Client: What is the phenylalanine that both helices of my starting binder reach toward?

Consultant: It is a loop residue of the target, a c-type cytochrome from Bacillales. All structures here are computed, and each effect comes from comparing predicted interfaces, not from measurement.

Client: The target sequence is MKKRWLIIPIASLFLVLSACNTSSNKSGDQQQKSSPQLSAEETLFQNHCATCHGGNLEGAFGPALQQTGKKYSKEQILEIIKNGKGSMPSQSFIPEADQEKLATWLSDKK

My 80-residue minibinder starts as SRHELERLLEYLERLADRTQRRIQRFERDIAMYIRQLAREGGRDEPLKRFIRFLIKMAIILIIIFIIIEIRIIQVERELD

Can I order a binder with Arg22 to Phe, Phe26 to Asp and Tyr33 to Asn without worrying about losing binding?

Consultant: No, predicted binding drops sharply. In the starting design, Phe26 rests against the target's Thr51 and that loop residue, Phe61. Tyr33 hydrogen-bonds to the target's His48 and Asn47 backbone and lies against Phe93, while Arg22 only grazes Ala60. The mutant has no reliable placement. Replacing the interface rings with small polar groups is a plausible cause, but these first-helix swaps can't be judged separately.

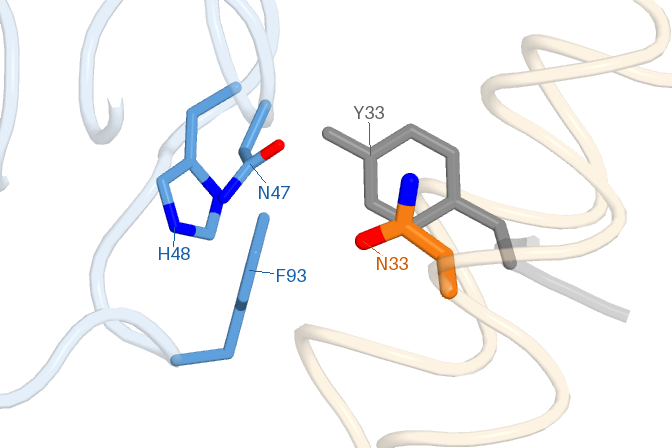
Tyr33 to Asn near the target's Asn47, His48 and Phe93, with the old side chain gray, the new one orange and target residues blue. The close-ups each come from a single predicted structure, whose polar contacts are dashed; the text follows the consensus of the predictions, so the two can differ.

Client: What are Arg22 to Met, Phe50 to Ser and Phe53 to Gln likely to do to binding?

Consultant: Likely diminish it. On the second helix, Phe50 covers the target's Pro89, Gln91 and Phe93, and Phe53 also meets Pro89. Smaller polar side chains may leave that loop poorly covered, though the mutant's position is too uncertain to tell. The starting design remains the baseline.

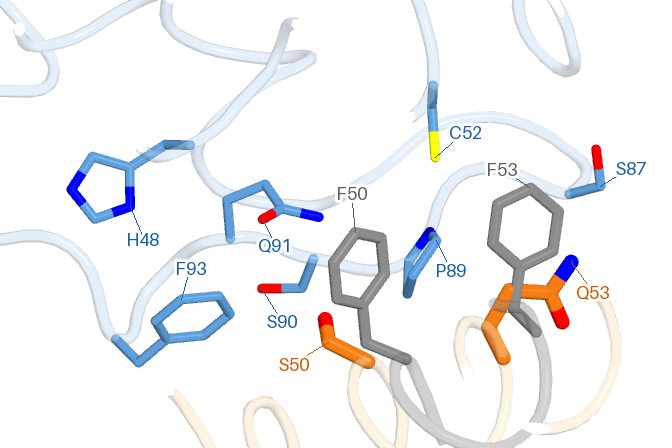
Phe50 to Ser and Phe53 to Gln near the target's Pro89, Gln91 and Phe93.

Client: Does the Tyr33 to Trp mutant still hold onto the target as well as before?

Consultant: No, it is predicted to hold on less well, and it finds no convincing pose. Tryptophan is aromatic but bulkier and lacks the hydroxyl, so it may not suit tyrosine's place by the target's His48 and Phe93.

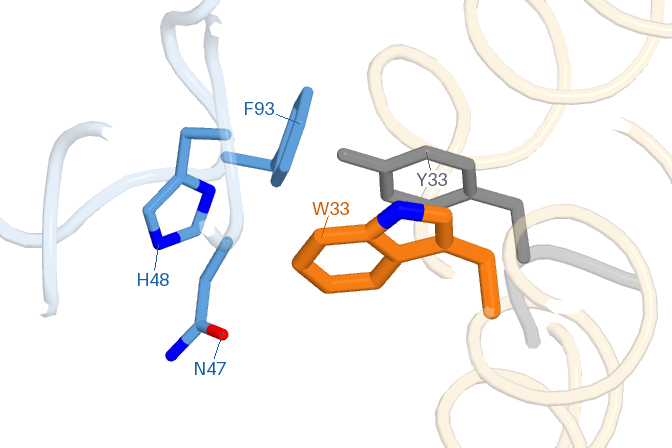
Tyr33 to Trp beside the target's Asn47, His48 and Phe93.

Client: Is binding gained or reduced with Met32 to Arg?

Consultant: Gained, in the prediction. Methionine on the first helix merely brushes the target's Asn47, whereas arginine lies along it and hydrogen-bonds to its backbone. A long side chain with a hydrogen-bond donor at its tip seems to suit this polar spot. This mutant becomes the baseline.

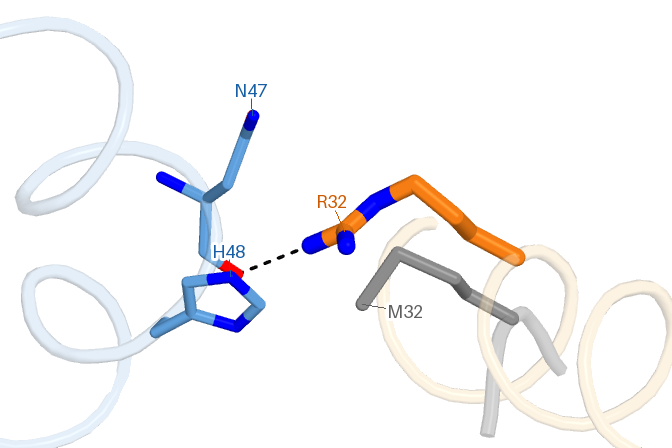
Met32 to Arg beside the target's Asn47 and His48.

Client: In which direction does Tyr33 to Asn, on its own, push binding?

Consultant: Steeply downward, as modelled. The hydrogen bonds to the target's Asn47 and His48 disappear, and only a faint touch on Phe93 remains. Asparagine is probably too short to span the gap. The binder's Asp29 gains packing against the target's Thr51, but that doesn't compensate, so Tyr33 stays.

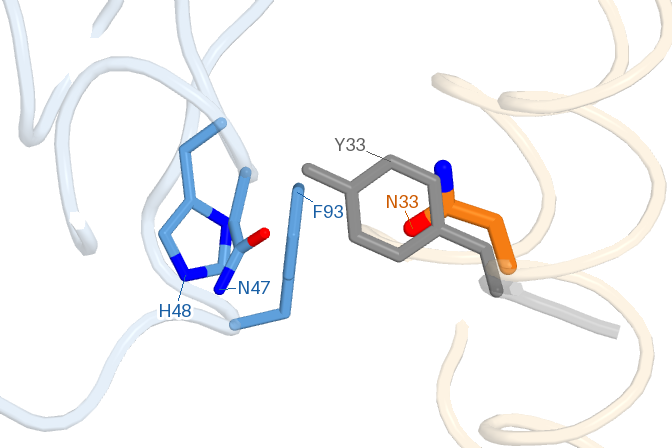
Tyr33 to Asn, shown with the target's Asn47, His48 and Phe93.

Client: Do Asp29 to Thr, Phe50 to Gln and Ile64 to Arg together weaken or strengthen binding?

Consultant: They strengthen predicted binding. Thr29 keeps the hydrogen bond aspartate makes to the target's Thr51. Gln50 gives up packing on the target's Pro89 but hydrogen-bonds to Gln91 and still leans on Phe93, so a polar side chain can serve here. Arg64 just reaches the target's Phe61, where isoleucine has no lasting contact. The binder also shifts its position, and no one swap can take the credit. All three join the baseline.

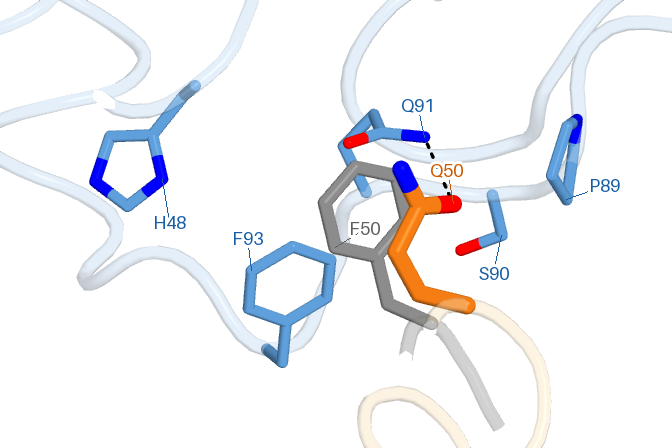
Phe50 to Gln near the target's Pro89, Gln91 and Phe93.

Client: Can I order Glu27 to Gln without risking binding?

Consultant: Yes, predicted binding should hold about steady. Glutamate on the first helix hydrogen-bonds to the target's Ser12; glutamine bonds to that serine's backbone and touches Val16. The negative charge appears dispensable, but with no clear gain the baseline keeps Glu27.

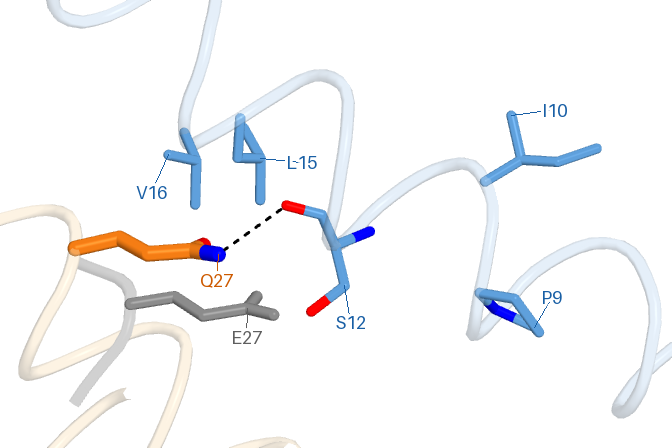
Glu27 to Gln near the target's Ser12 and Val16.

Client: What's Met57 to Leu likely to do to binding?

Consultant: Likely enhance it. Both side chains sit against the target's Phe61 from the second helix, and the binder's Phe65 now settles onto the target's Pro9 too. Branched, less flexible leucine may seat the helix better, although its own contacts don't reveal why. Leu57 enters the baseline.

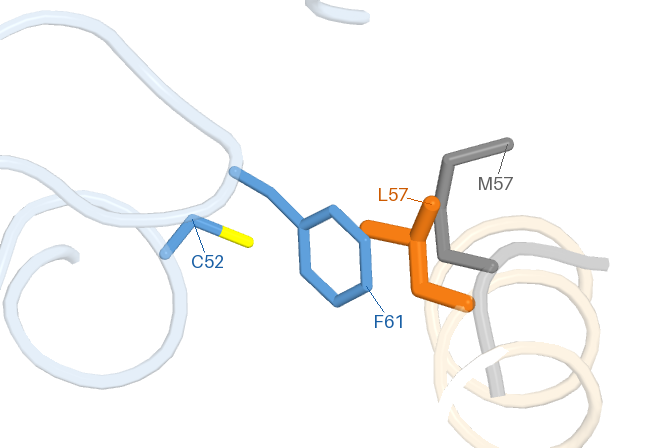
Met57 to Leu beside the target's Cys52 and Phe61.

Client: Does the Phe26 to Trp mutant hold on as well as the baseline?

Consultant: No, its predicted hold is much weaker. Tryptophan still meets the target's Thr51 and Phe61 and even adds Cys52, but the binder's Arg25 loses hydrogen bonding to the target's Gln46. The larger ring may nudge the first helix out of place, so touching more of the target need not mean a better fit.

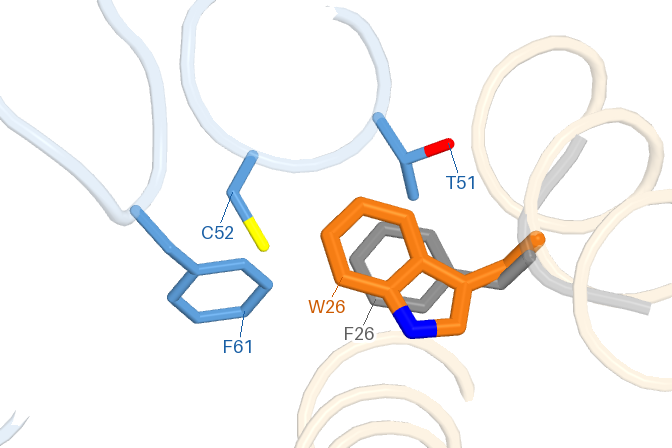
Phe26 to Trp among the target's Thr51, Cys52 and Phe61.

Client: Is binding gained or reduced with Arg22 to Gln, Thr29 to Asn and Arg64 to Ile?

Consultant: Greatly reduced, by prediction. Gln22 trades a light touch on the target's Ala60 and Phe61 for a hydrogen bond to the Thr51 backbone. Asn29 bonds to Thr51 as threonine does, and Ile64 loses arginine's slight contact with Phe61. Elsewhere, the binder's Arg25 and Glu27 lose hydrogen bonds to the target's Gln46 and Ser12, respectively. That suggests a disturbed first helix, without identifying the swap responsible.

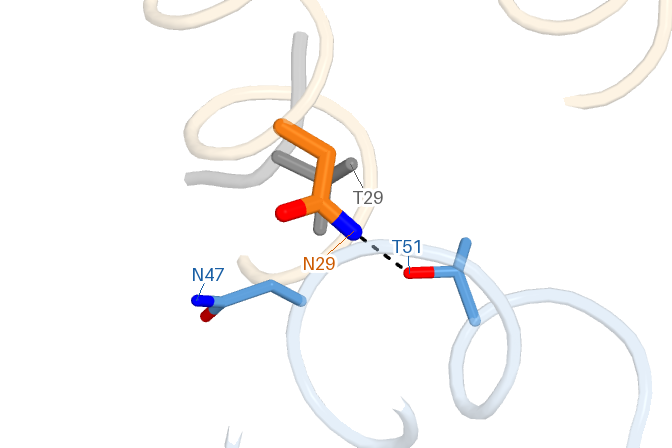
Thr29 to Asn near the target's Asn47 and Thr51.

Client: Which way do Arg25 to Lys, Leu47 to Pro and Phe53 to Trp push binding?

Consultant: Far downward in the prediction, with no dependable pose. In the baseline, Arg25 engages the target's Gln46, Ala50 and Thr51, Leu47 meets Phe93, and Phe53 meets Pro89. Proline could distort the second helix and tryptophan could crowd the target's loop, but this mutant tests neither alone.

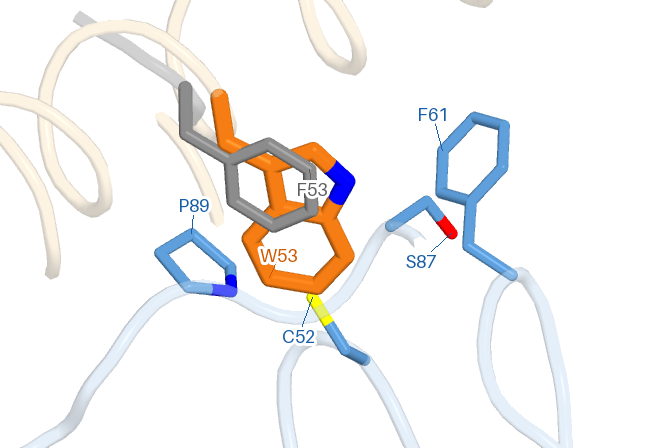
Phe53 to Trp near the target's Ser87 and Pro89, with the mutant laid onto the earlier design's pose.

Client: Does Ile66 to Lys weaken or strengthen binding?

Consultant: Neither; predicted binding is roughly steady. Neither side chain makes a persistent contact from this spot on the second helix, which probably explains why a charge is tolerated. The baseline stays as it is.

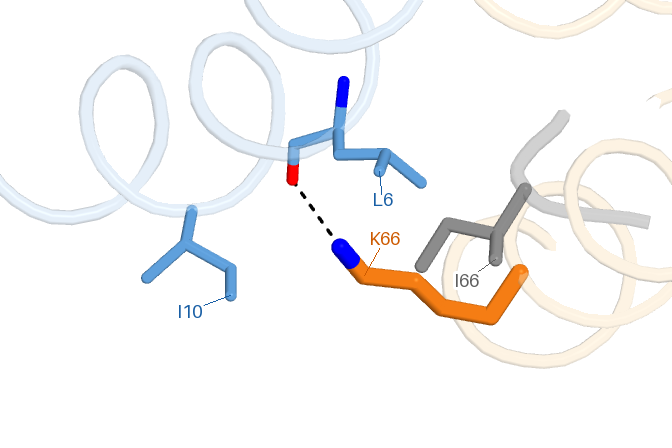
Ile66 to Lys, shown with the target's Leu6 and Ile10.

Client: Can I order Arg25 to Lys alone without losing binding?

Consultant: Yes, binding is expected to stay about level. Lysine gives up the hydrogen bonds to the target's Gln46 and the contact with Ala50, retaining the packing on Thr51. So the Gln46 bonds look dispensable, and their loss in earlier mutants may be a symptom of poor fit more than its cause. The baseline keeps arginine.

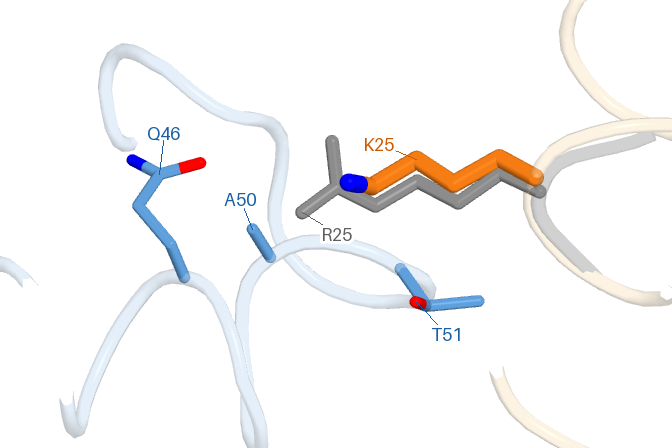
Arg25 to Lys near the target's Gln46, Ala50 and Thr51.

Client: What are Glu27 to Gln, Tyr33 to Asp and Arg64 to Ile likely to do?

Consultant: Likely diminish binding. Gln27 only skims the target's Pro9, Ser12 and Leu13, without glutamate's hydrogen bond. Asp33 and Ile64 make no sustained contact, and the binder's Phe65 leaves the target's Pro9. Losing tyrosine's hold on the target's His48 and Phe93 is the leading suspect, given the Asn33 result, though the other swaps may contribute.

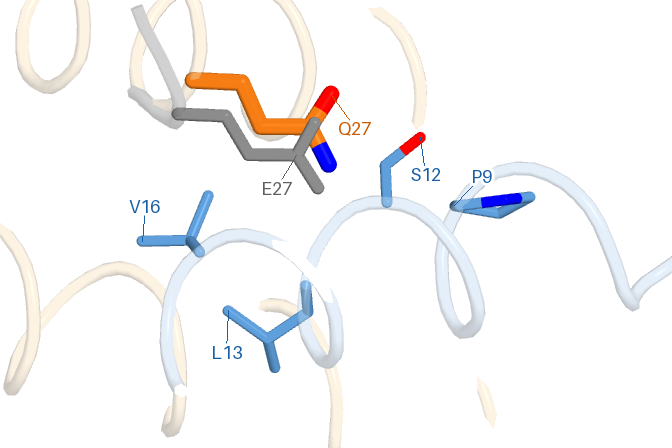
Glu27 to Gln near the target's Pro9, Ser12 and Leu13.

Client: Does the Tyr33 to Phe mutant hold on as well as before?

Consultant: No, it is predicted to hold less well. The ring still lies against the target's His48 and Phe93, but the hydrogen bond to His48 is gone. Since the swap removes only the hydroxyl, that group appears to matter in addition to the ring.

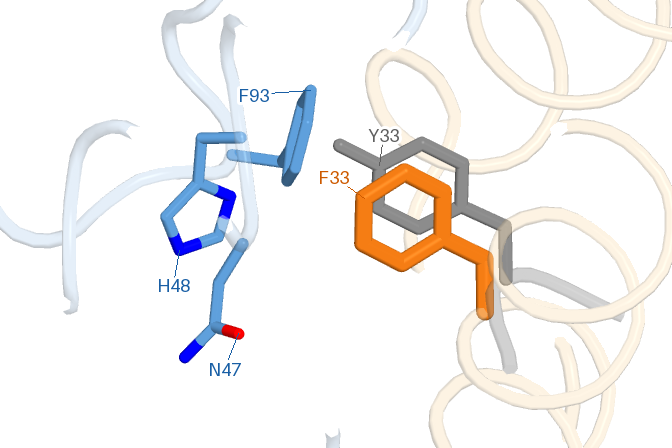
Tyr33 to Phe beside the target's Asn47, His48 and Phe93.

Client: Is binding gained or reduced with Glu27 to Asn?

Consultant: Neither; the prediction is essentially unchanged. Although shorter and neutral, asparagine preserves both the hydrogen bond and the packing with the target's Ser12. A polar group seems sufficient here, and Glu27 stays.

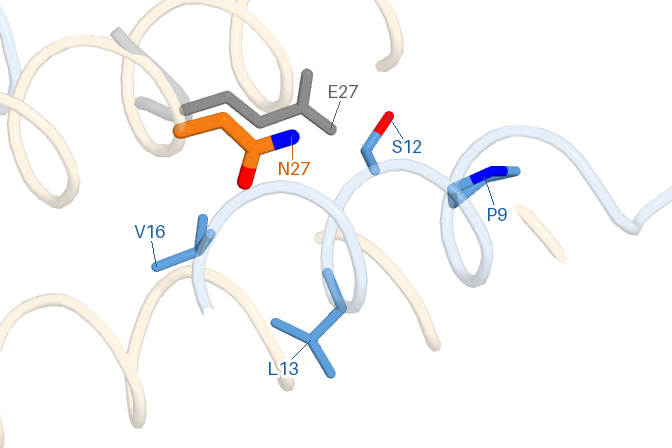
Glu27 to Asn near the target's Ser12 and Val16.

Client: Which design is best overall?

Consultant: The baseline carrying Asp29 to Thr, Met32 to Arg, Phe50 to Gln, Met57 to Leu and Ile64 to Arg. It is predicted to bind far better than the start, with a confidently modelled interface.

Its sequence is SRHELERLLEYLERLADRTQRRIQRFERTIARYIRQLAREGGRDEPLKRQIRFLIKLAIILIIRFIIIEIRIIQVERELD

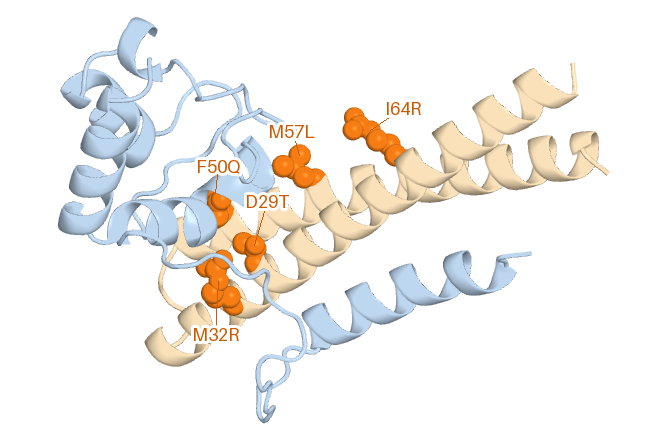
The final complex, with the target pale blue, the binder pale orange and the side chains that differ from the start as orange spheres.

Client: What does this target want from a binder?

Consultant: The predictions favor nonpolar cover for the target's Phe61, supplied by the binder's Phe26, Leu57, Ile60 and Leu61. They favor tyrosine at binder position 33, offering a ring and a hydroxyl to the target's His48 and Phe93, and arginine at 32 to reach the Asn47 backbone. The binder's Thr29 and Gln50 provide polar partners for the target's Thr51 and Gln91, though they are favored only as part of a group with Arg64. Leu47, Phe53 and Phe65 on the binder add packing against the target's Phe93, Pro89 and Pro9, respectively.

There is latitude in the binder for arginine or lysine at 25, glutamate, glutamine or asparagine at 27, and lysine at 66. The predictions argue against enlarging Phe26 to tryptophan, and against replacing Tyr33 with a short polar side chain, a larger ring or a ring without its hydroxyl.